A helical minibinder against a MarR-type protein from Planctomycetota

The surface covered by this binder is mostly helical, edged by loops and short strands. It includes a helix end that turns into a loop, a helical face where a leucine lies among charged side chains, and a stretch near the C-terminus. It belongs to a helix-turn-helix MarR-type domain-containing protein from Planctomycetota, and the sequence used may be just one domain of that protein.

Target sequence: MATGISHRVEDLAHELFQVVTQICLSTLRGRRRAGDLKEIEFLTLSLLQANGTLIVGDIQRVLGVLPAQMSRVIRSLENRDRPLIQCRINSRDKRKIDVDLTANGEKALLDYQDKRVGRIVEQLSHLSDDDQEDLIRSLNKLHSLLDVR

Starting minibinder, 92 residues: FLRDRARILRAIARMYRIAYRSGAPDSVLEDLVEARKTFLRIFKKIEAGEADDLGEEIRILRRLLRAFRRGDESGAFARSLRILEDFVDRLQ

Modelled complex:
């Protein structure tokens, strides 16, 4: 009895993971173009959108990357014709660098998402209204479960 | 509280997506960013135990939300605005 309940939840978790994996693979098959965001760059911009201004050290700690990699990401996002981030020396500690998302960074986040979800949008458009509502309810439950910082 | 934070940020992100896709002026996009930053300040103050010092943030948000509602002739923001307005009303 209890073992059966535990296996059911485990099976559900595996099914969910497989769905996420297929979505990721579907979005990765697209062509990579010059100027396209790399995943680590997207994650960096996403952190700034969610938290506001962050220092470089905080971003590095959350992403779990080496200092050299973090520096390359920051330079890549800043050294563009239209920079996606803006860096400033912290007013309270000159050893720290504040990072902010620019208007171009906001738009780049959206464009990154659009490129990845376009195929999914087409597939979802074939669902009935009732099926779409069912999916929305399920996604809302997942947001409650997966809302982690 | 954590549920409110995520819900607010998702609502603003949805509004930004709608505005950007419909070709809204940059000033509208900038106001949405200001609203998100103001909500983030509110959440930080609440986490720091300073929930009695939100008067300026509430004033800013009421101004911005009122402007968003006036500019939303199609009603595309209606659900998202209700979420934001309800939260601000609870802060008083």
């Amino acid at each position: 009895m209890a073992t059966g309940i535990s296996h059911r939840v485990e099976d559900l978790a595996h099914e969910l993971f497989q769905v996420v994996t297929q979505i990721c693979l579907s979005t990765l098959r697209g062509r990579r173009r010059a100027g396209d965001l790399k995943e680590i760059e997207f994650l960096t911009l996403s952190l700034l959108q969610a938290n506001g201004t962050l220092i470089v050290g905080d971003i590095q700690r959350v992403l779990g990357v080496l200092p050299a990699q973090m520096s390359r990401v920051i330079r890549s996002l800043e050294n563009r014709d239209r920079p996606l981030i803006q860096c400033r020396i912290n007013s309270r500690d000159k050893r720290k660098i504040d990072v902010d998302l620019t208007a171009n960074g906001e738009k780049a986040l959206l464009d990154y998402q659009d490129k990845r979800v376009g195929r999914i949008v087409e597939q979802l458009s074939h669902l009935s209204d009732d099926d779409q509502e069912d999916l929305i309810r399920s996604l809302n439950k997942l947001h409650s479960l997966l809302d982690v910082r | 509280f954590l549920r409110d934070r995520a819900r607010i940020l998702r609502a603003i992100a949805r509004m930004y997506r709608i505005a950007y896709r419909s070709g809204a002026p940059d000033s509208v996009l900038e106001d949405l960013v200001e609203a998100r930053k103001t909500f983030l300040r509110i959440f930080k103050k609440i986490e720091a135990g300073e929930a009695d010092d939100l008067g300026e943030e509430i004033r800013i948000l009421r101004r911005l939300l009122r402007a968003f509602r006036r500019g939303d002739e199609s009603g595309a923001f209606a659900r998202s605005l209700r979420i934001l307005e309800d939260f601000v009303d609870r802060l008083q």

The binder presents its first two helices. On helix 1, Tyr16, Arg17 and Tyr20 lie against the target's Glu106, Lys107 and Leu110, while Arg21 pairs with target Asp114 and Arg5 hydrogen-bonds to the backbone of target Ala50. On helix 2, Asp26 and Arg36 form salt bridges with the target's Lys107 and Glu106, and Leu40 rests on target Asn51.

Every structure and every effect on binding described here comes from computation, not from experiment. Each design makes substitutions in the baseline, the best binder so far, and is compared with it.

Leu40Asn and Ala67Lys, introduced together, make the modelled interaction weaker. Leu40 packs against target Asn51 in the baseline, whereas Ala67, on helix 3, has no lasting contact with the target. The new design cannot be placed reliably, so its contacts are unknown. Position 40 is the more obvious suspect, but the two effects cannot be separated, and neither substitution is kept.

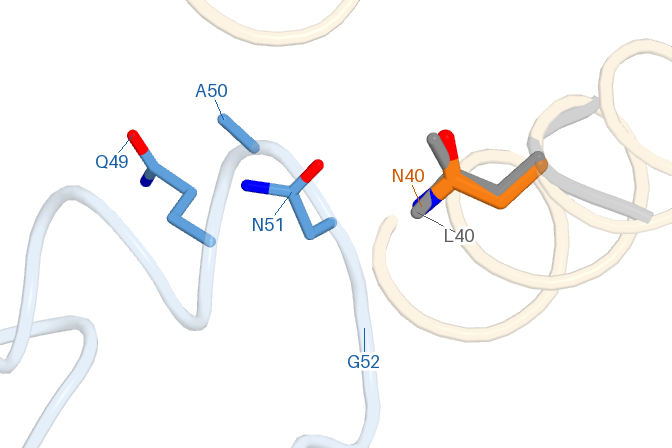
Leu40Asn, laid onto the baseline's pose, near target Gln49, Ala50, Asn51 and Gly52, with the old side chain gray, the new one orange and target residues blue. Throughout, dashed lines are the polar contacts of just the one model drawn; the discussion ignores those that don't recur across predictions.

With Arg17Met, predicted binding is weaker. Arg17, on helix 1, leans on target Leu110, and methionine would ordinarily be a reasonable partner for a leucine. Yet the calculation finds no dependable binding arrangement, leaving no contacts to explain the loss. The baseline retains arginine.

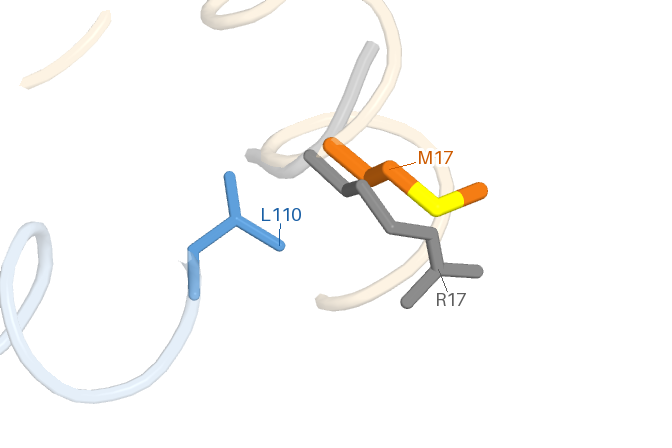
Arg17Met beside target Leu110.

Arg21Glu is disfavored by the calculation. It reverses the charge of a helix 1 residue that forms a salt bridge with target Asp114. The binder's placement is again uncertain, but setting one carboxylate opposite another is a plausible cause. The starting design remains the baseline.

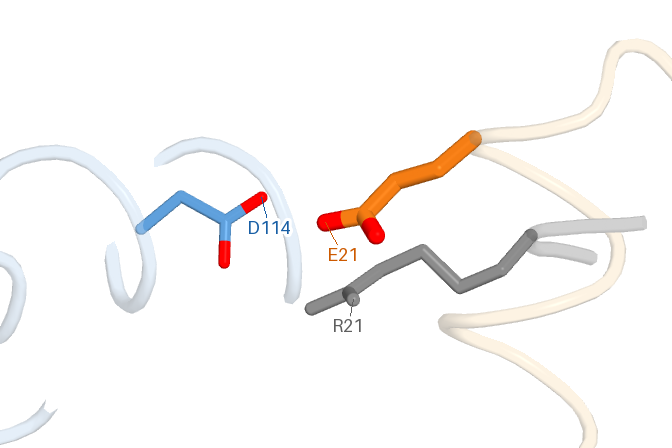
Arg21Glu beside target Asp114.

Tyr16Phe comes out ahead in the prediction. The tyrosine packs only against target Glu106, whereas phenylalanine also reaches the target's Ala103, Lys107 and Leu110. Nearby, binder Tyr20 gains contact with target Asp111, binder Val33 meets target Ala103, and binder Lys37 pairs with target Asp100. Without a hydroxyl to accommodate, the ring probably settles better among the small nonpolar groups and the hydrocarbon stems of the charged residues. This design becomes the baseline.

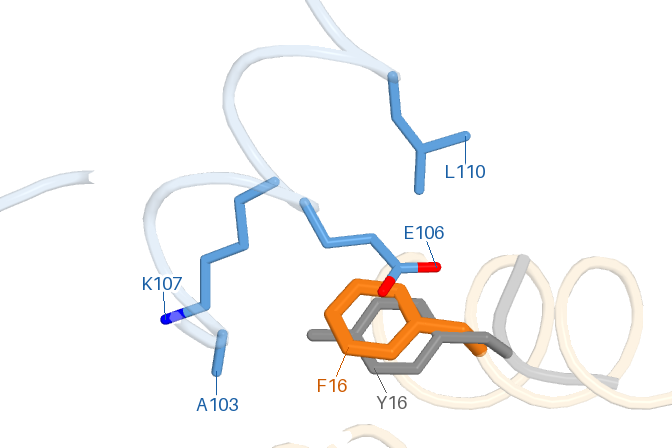
Tyr16Phe among target Ala103, Glu106, Lys107 and Leu110.

Arg17Glu leaves predicted binding essentially unchanged and is not adopted. Glutamate only grazes target Leu110, on which arginine packs, and a salt bridge from binder Glu47 to target Arg149 disappears. Neither the positive charge nor close packing at position 17 seems essential here. Methionine was tried on an earlier baseline, and the contacts do not show why it fared differently.

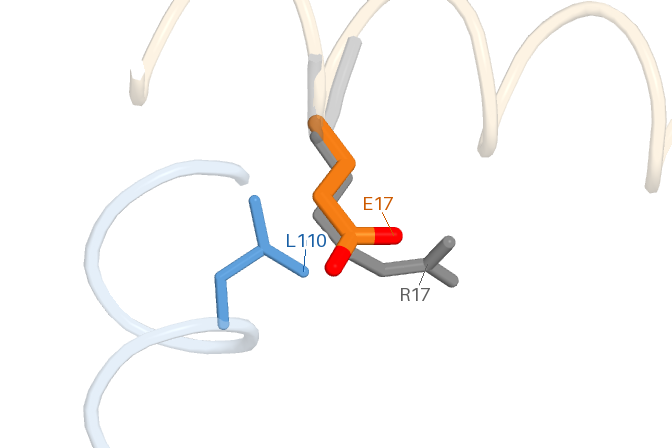
Arg17Glu next to target Leu110.

The substitution Leu40His makes the modelled interaction stronger. Leucine packs against the target's Ala50 and Asn51, where a helix gives way to a loop. Histidine packs against Asn51 and Gly52 and adds hydrogen bonds to the backbone of target Gln49 and Gly52. Backbone groups at a helix end often lack partners within their own chain, and the imidazole ring appears well placed to serve them. Binder Val33 and Lys37 also gain packing on the target's Thr102 and Asp100, respectively. His40 joins Phe16 in the baseline.

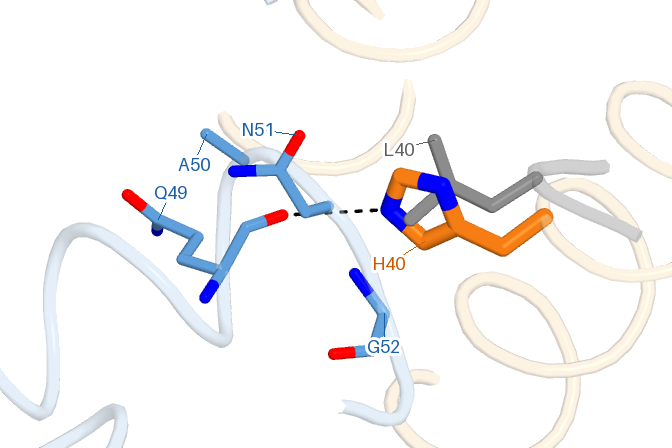
Leu40His against target Gln49, Ala50, Asn51 and Gly52.

The design carrying His40Phe is predicted to bind more weakly. Phenylalanine still rests on target Asn51 and Gly52, but cannot make the backbone hydrogen bonds. Binder Arg5 also loses its bond to target Ala50, and Phe16 its contact with the target's Ala103 and Lys107. A ring alone is apparently insufficient, and the earlier asparagine design hints that polarity alone may be too, although it carried a second substitution. Histidine, which offers both, stays.

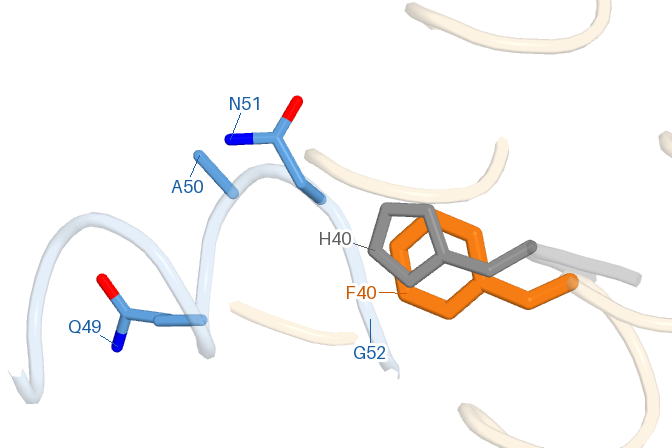
His40Phe against target Gln49, Ala50, Asn51 and Gly52.

Arg5Glu comes out behind in the prediction. Near the start of helix 1, arginine bonds to the backbone of target Ala50 and pairs with target Asp147, despite lying close to the like-charged target Arg149. Glutamate can replace neither interaction and merely brushes target Asn51. The binder shifts, gaining contacts that include a salt bridge from Arg10 to target Asp147, while its Arg36 and His40 lose their hold on target Gln49. Arg5 probably helps to position the binder, and it is retained.

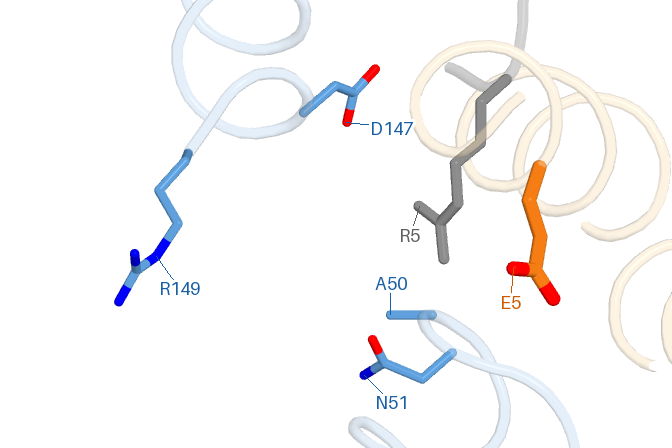
Arg5Glu with target Ala50, Asn51, Asp147 and Arg149.

When Ala6Gly is combined with Phe16Lys, predicted binding is much weaker. Alanine and glycine alike scarcely reach target Asp147. Lys16 forms a salt bridge with target Glu106 and still meets Leu110, but gives up the ring's packing on target Ala103 and Lys107, and binder Arg21 loses its pairing with target Asp114. A flexible, charged chain is probably a poor replacement for a broad nonpolar ring, though glycine may also destabilize the helix. Both substitutions are discarded.

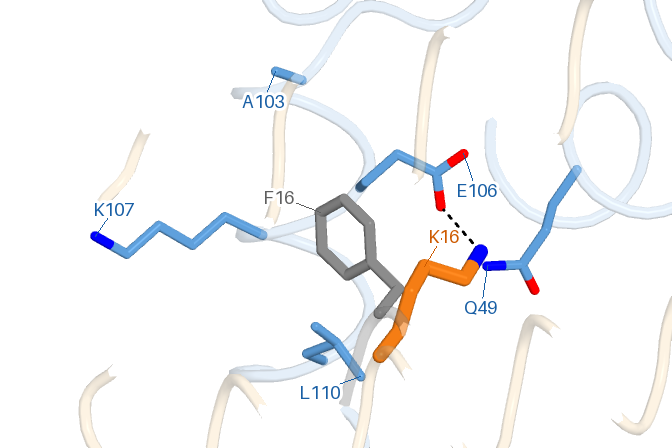
Phe16Lys among target Gln49, Ala103, Glu106, Lys107 and Leu110.

The pair Leu9Thr and Tyr20His is strongly disfavored by the calculation. On helix 1, Leu9 makes only glancing contact with target Ala50, and threonine makes none that persists. Tyr20 spans the target's Lys107, Leu110 and Asp111 and hydrogen-bonds to Asp111. The smaller histidine keeps that bond but packs only on Leu110, while binder Phe16 and Arg5 lose contacts too. Reduced aromatic coverage is a likely cause, although threonine's modest helix propensity could contribute. The baseline stands.

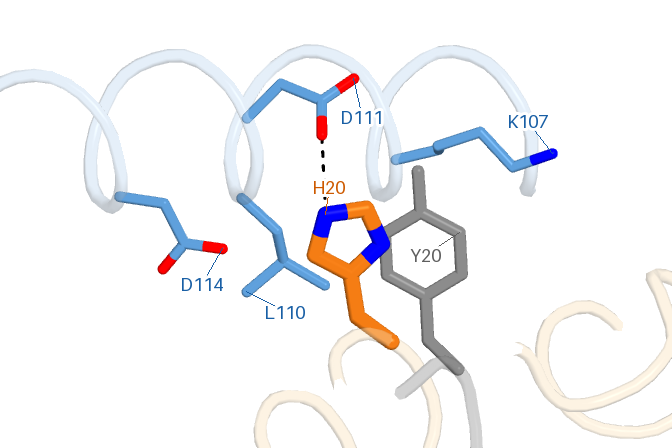
Tyr20His with target Lys107, Leu110, Asp111 and Asp114.

With Phe16Tyr and Arg21Lys together, the modelled interaction gets much weaker. Tyr16 keeps most of the ring's packing and hydrogen-bonds to the backbone of target Ala103. Arg21 in this baseline bridges the target's Asp111 and Asp114, whereas lysine reaches only Asp114, and binder Tyr20 loses contact with Asp111 as well. The result agrees with the earlier preference for phenylalanine, but the share due to lysine is unknown. Even conservative substitutions can be costly in combination, and neither is adopted.

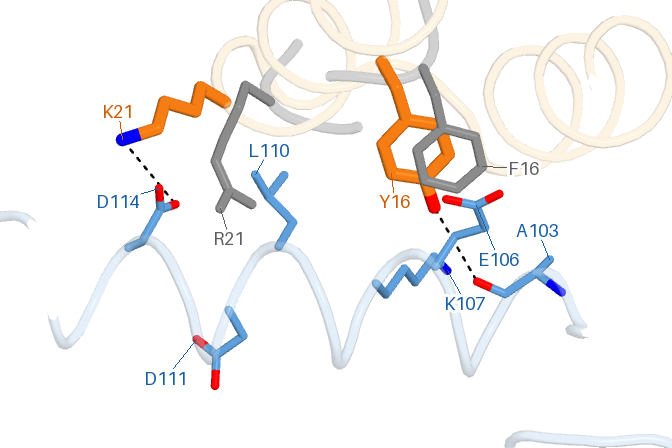
Phe16Tyr and Arg21Lys along target Ala103, Glu106, Lys107, Leu110, Asp111 and Asp114.

Leu2Asn makes no appreciable difference to the modelled interaction. Leucine, at the tip of helix 1, has no regular target partner, while asparagine hydrogen-bonds to target Arg149. Meanwhile, binder Val33 and Lys37 lose packing on the target's Thr102 and Asp100. A bond between two chain ends is probably exposed to water and worth little. Leucine remains in the baseline.

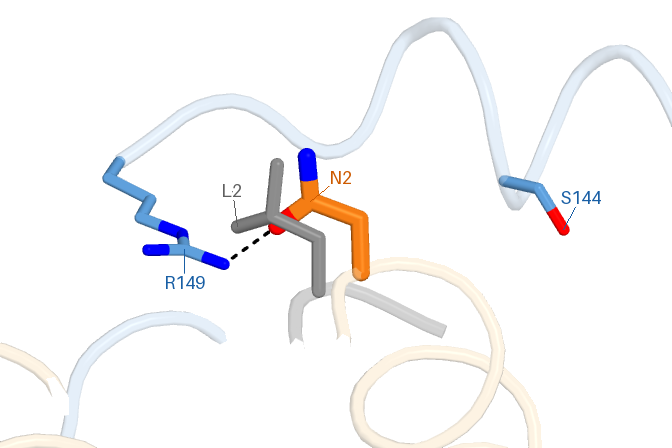
Leu2Asn near target Ser144 and Arg149.

Ala6Arg comes out level with the baseline in the prediction. Alanine hardly reaches target Asp147, whereas arginine forms a salt bridge with it and packs on target His143. However, binder Arg10 loses its own contact with His143, so the new side chain may largely take over a neighbor's role. The substitution is not carried forward.

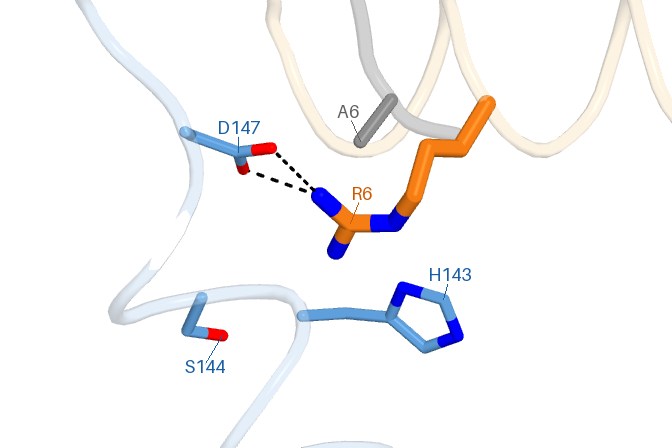
Ala6Arg with target His143, Ser144 and Asp147.

A design with both Arg3Glu and Ala13Asn is predicted to bind more tightly. Neither original helix 1 residue touches the target consistently. Glu3 just skims target Ser144, while Asn13 packs against target Gln49, plausibly filling space that alanine leaves open beside a polar side chain. The contacts point toward position 13, but this comparison cannot divide the credit. Both substitutions enter the baseline.

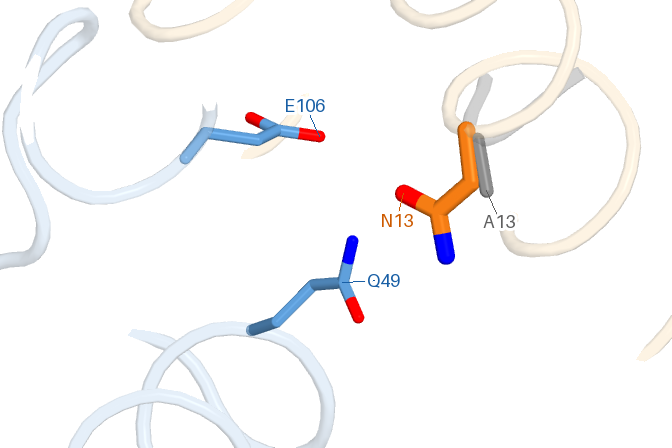
Ala13Asn near target Gln49 and Glu106.

Combining Ala6Gly with Arg21Tyr leaves the modelled interaction about as strong as before, and the baseline is kept. Position 6 stays at the fringe, near target Asp147. Tyr21 trades the salt bridge to target Asp114 for packing on that residue and a hydrogen bond to the backbone of target Leu110. Position 21 therefore seems able to manage without a positive charge if other contacts compensate. Glycine's apparent harmlessness here also suggests that Phe16Lys caused most of the earlier large loss.

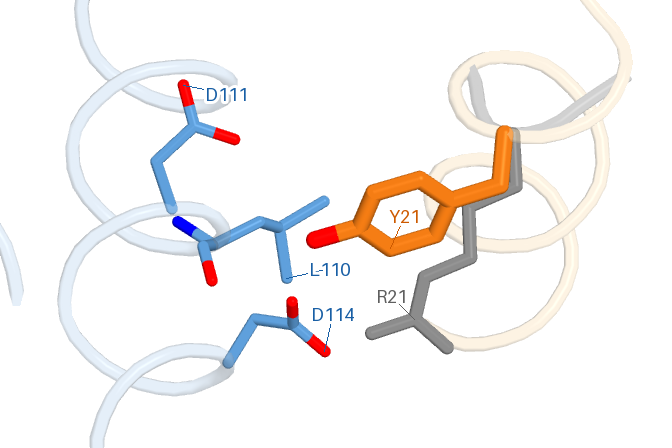
Arg21Tyr with target Leu110, Asp111 and Asp114.

For Glu3Ala, predicted binding is about the same, so glutamate stays. Alanine gives up the faint contact with target Ser144, and binder Val33 loses its packing on target Thr102. Because the glutamate is dispensable, Asn13 is the likelier source of the earlier gain, although a benefit from removing Arg3 cannot be excluded.

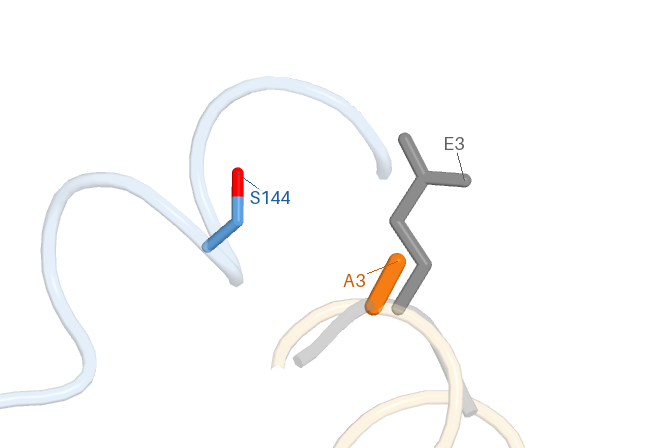
Glu3Ala beside target Ser144.

The best design overall carries Arg3Glu, Ala13Asn, Tyr16Phe and Leu40His. Its predicted binding is much stronger than that of the starting design, and its interface is modelled with confidence.

Final sequence: FLEDRARILRAINRMFRIAYRSGAPDSVLEDLVEARKTFHRIFKKIEAGEADDLGEEIRILRRLLRAFRRGDESGAFARSLRILEDFVDRLQ

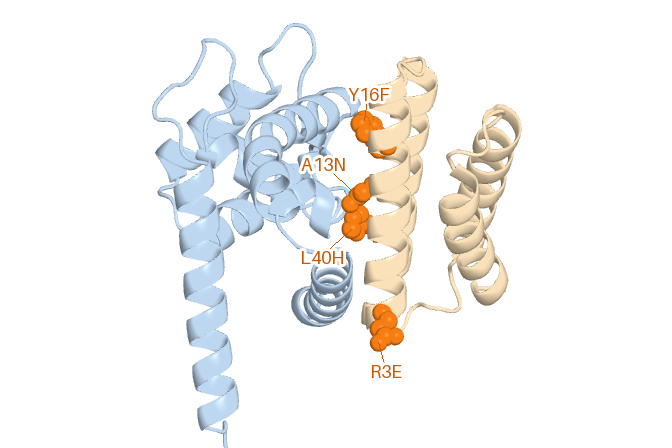
The whole final complex, with the target pale blue, the binder pale orange and side chains that differ from the start as orange spheres.

On the target helix running from Ala103 to Asp114, the predictions favor broad aromatic packing: phenylalanine at binder position 16 and, on less direct evidence, tyrosine at 20. Arginine at 21 complements target Asp114, with tyrosine a possible alternative. At the target's Gln49 to Gly52 turn, they favor side chains that bond to the backbone, namely histidine at 40 and arginine at 5, probably helped by asparagine at 13. Binder Asp26, Val33, Arg36, Lys37 and Lys44 add supporting contacts, but their preferences are untested.

The predictions argue against acidic residues at binder positions 5 and 21, a purely nonpolar side chain at 40, methionine at 17, and tyrosine or probably lysine at 16. Added polar contacts at positions 2 and 6 bring no clear computed benefit. What the calculation favors on this surface is close aromatic packing at the center, flanked by side chains that satisfy the target's backbone and acidic groups.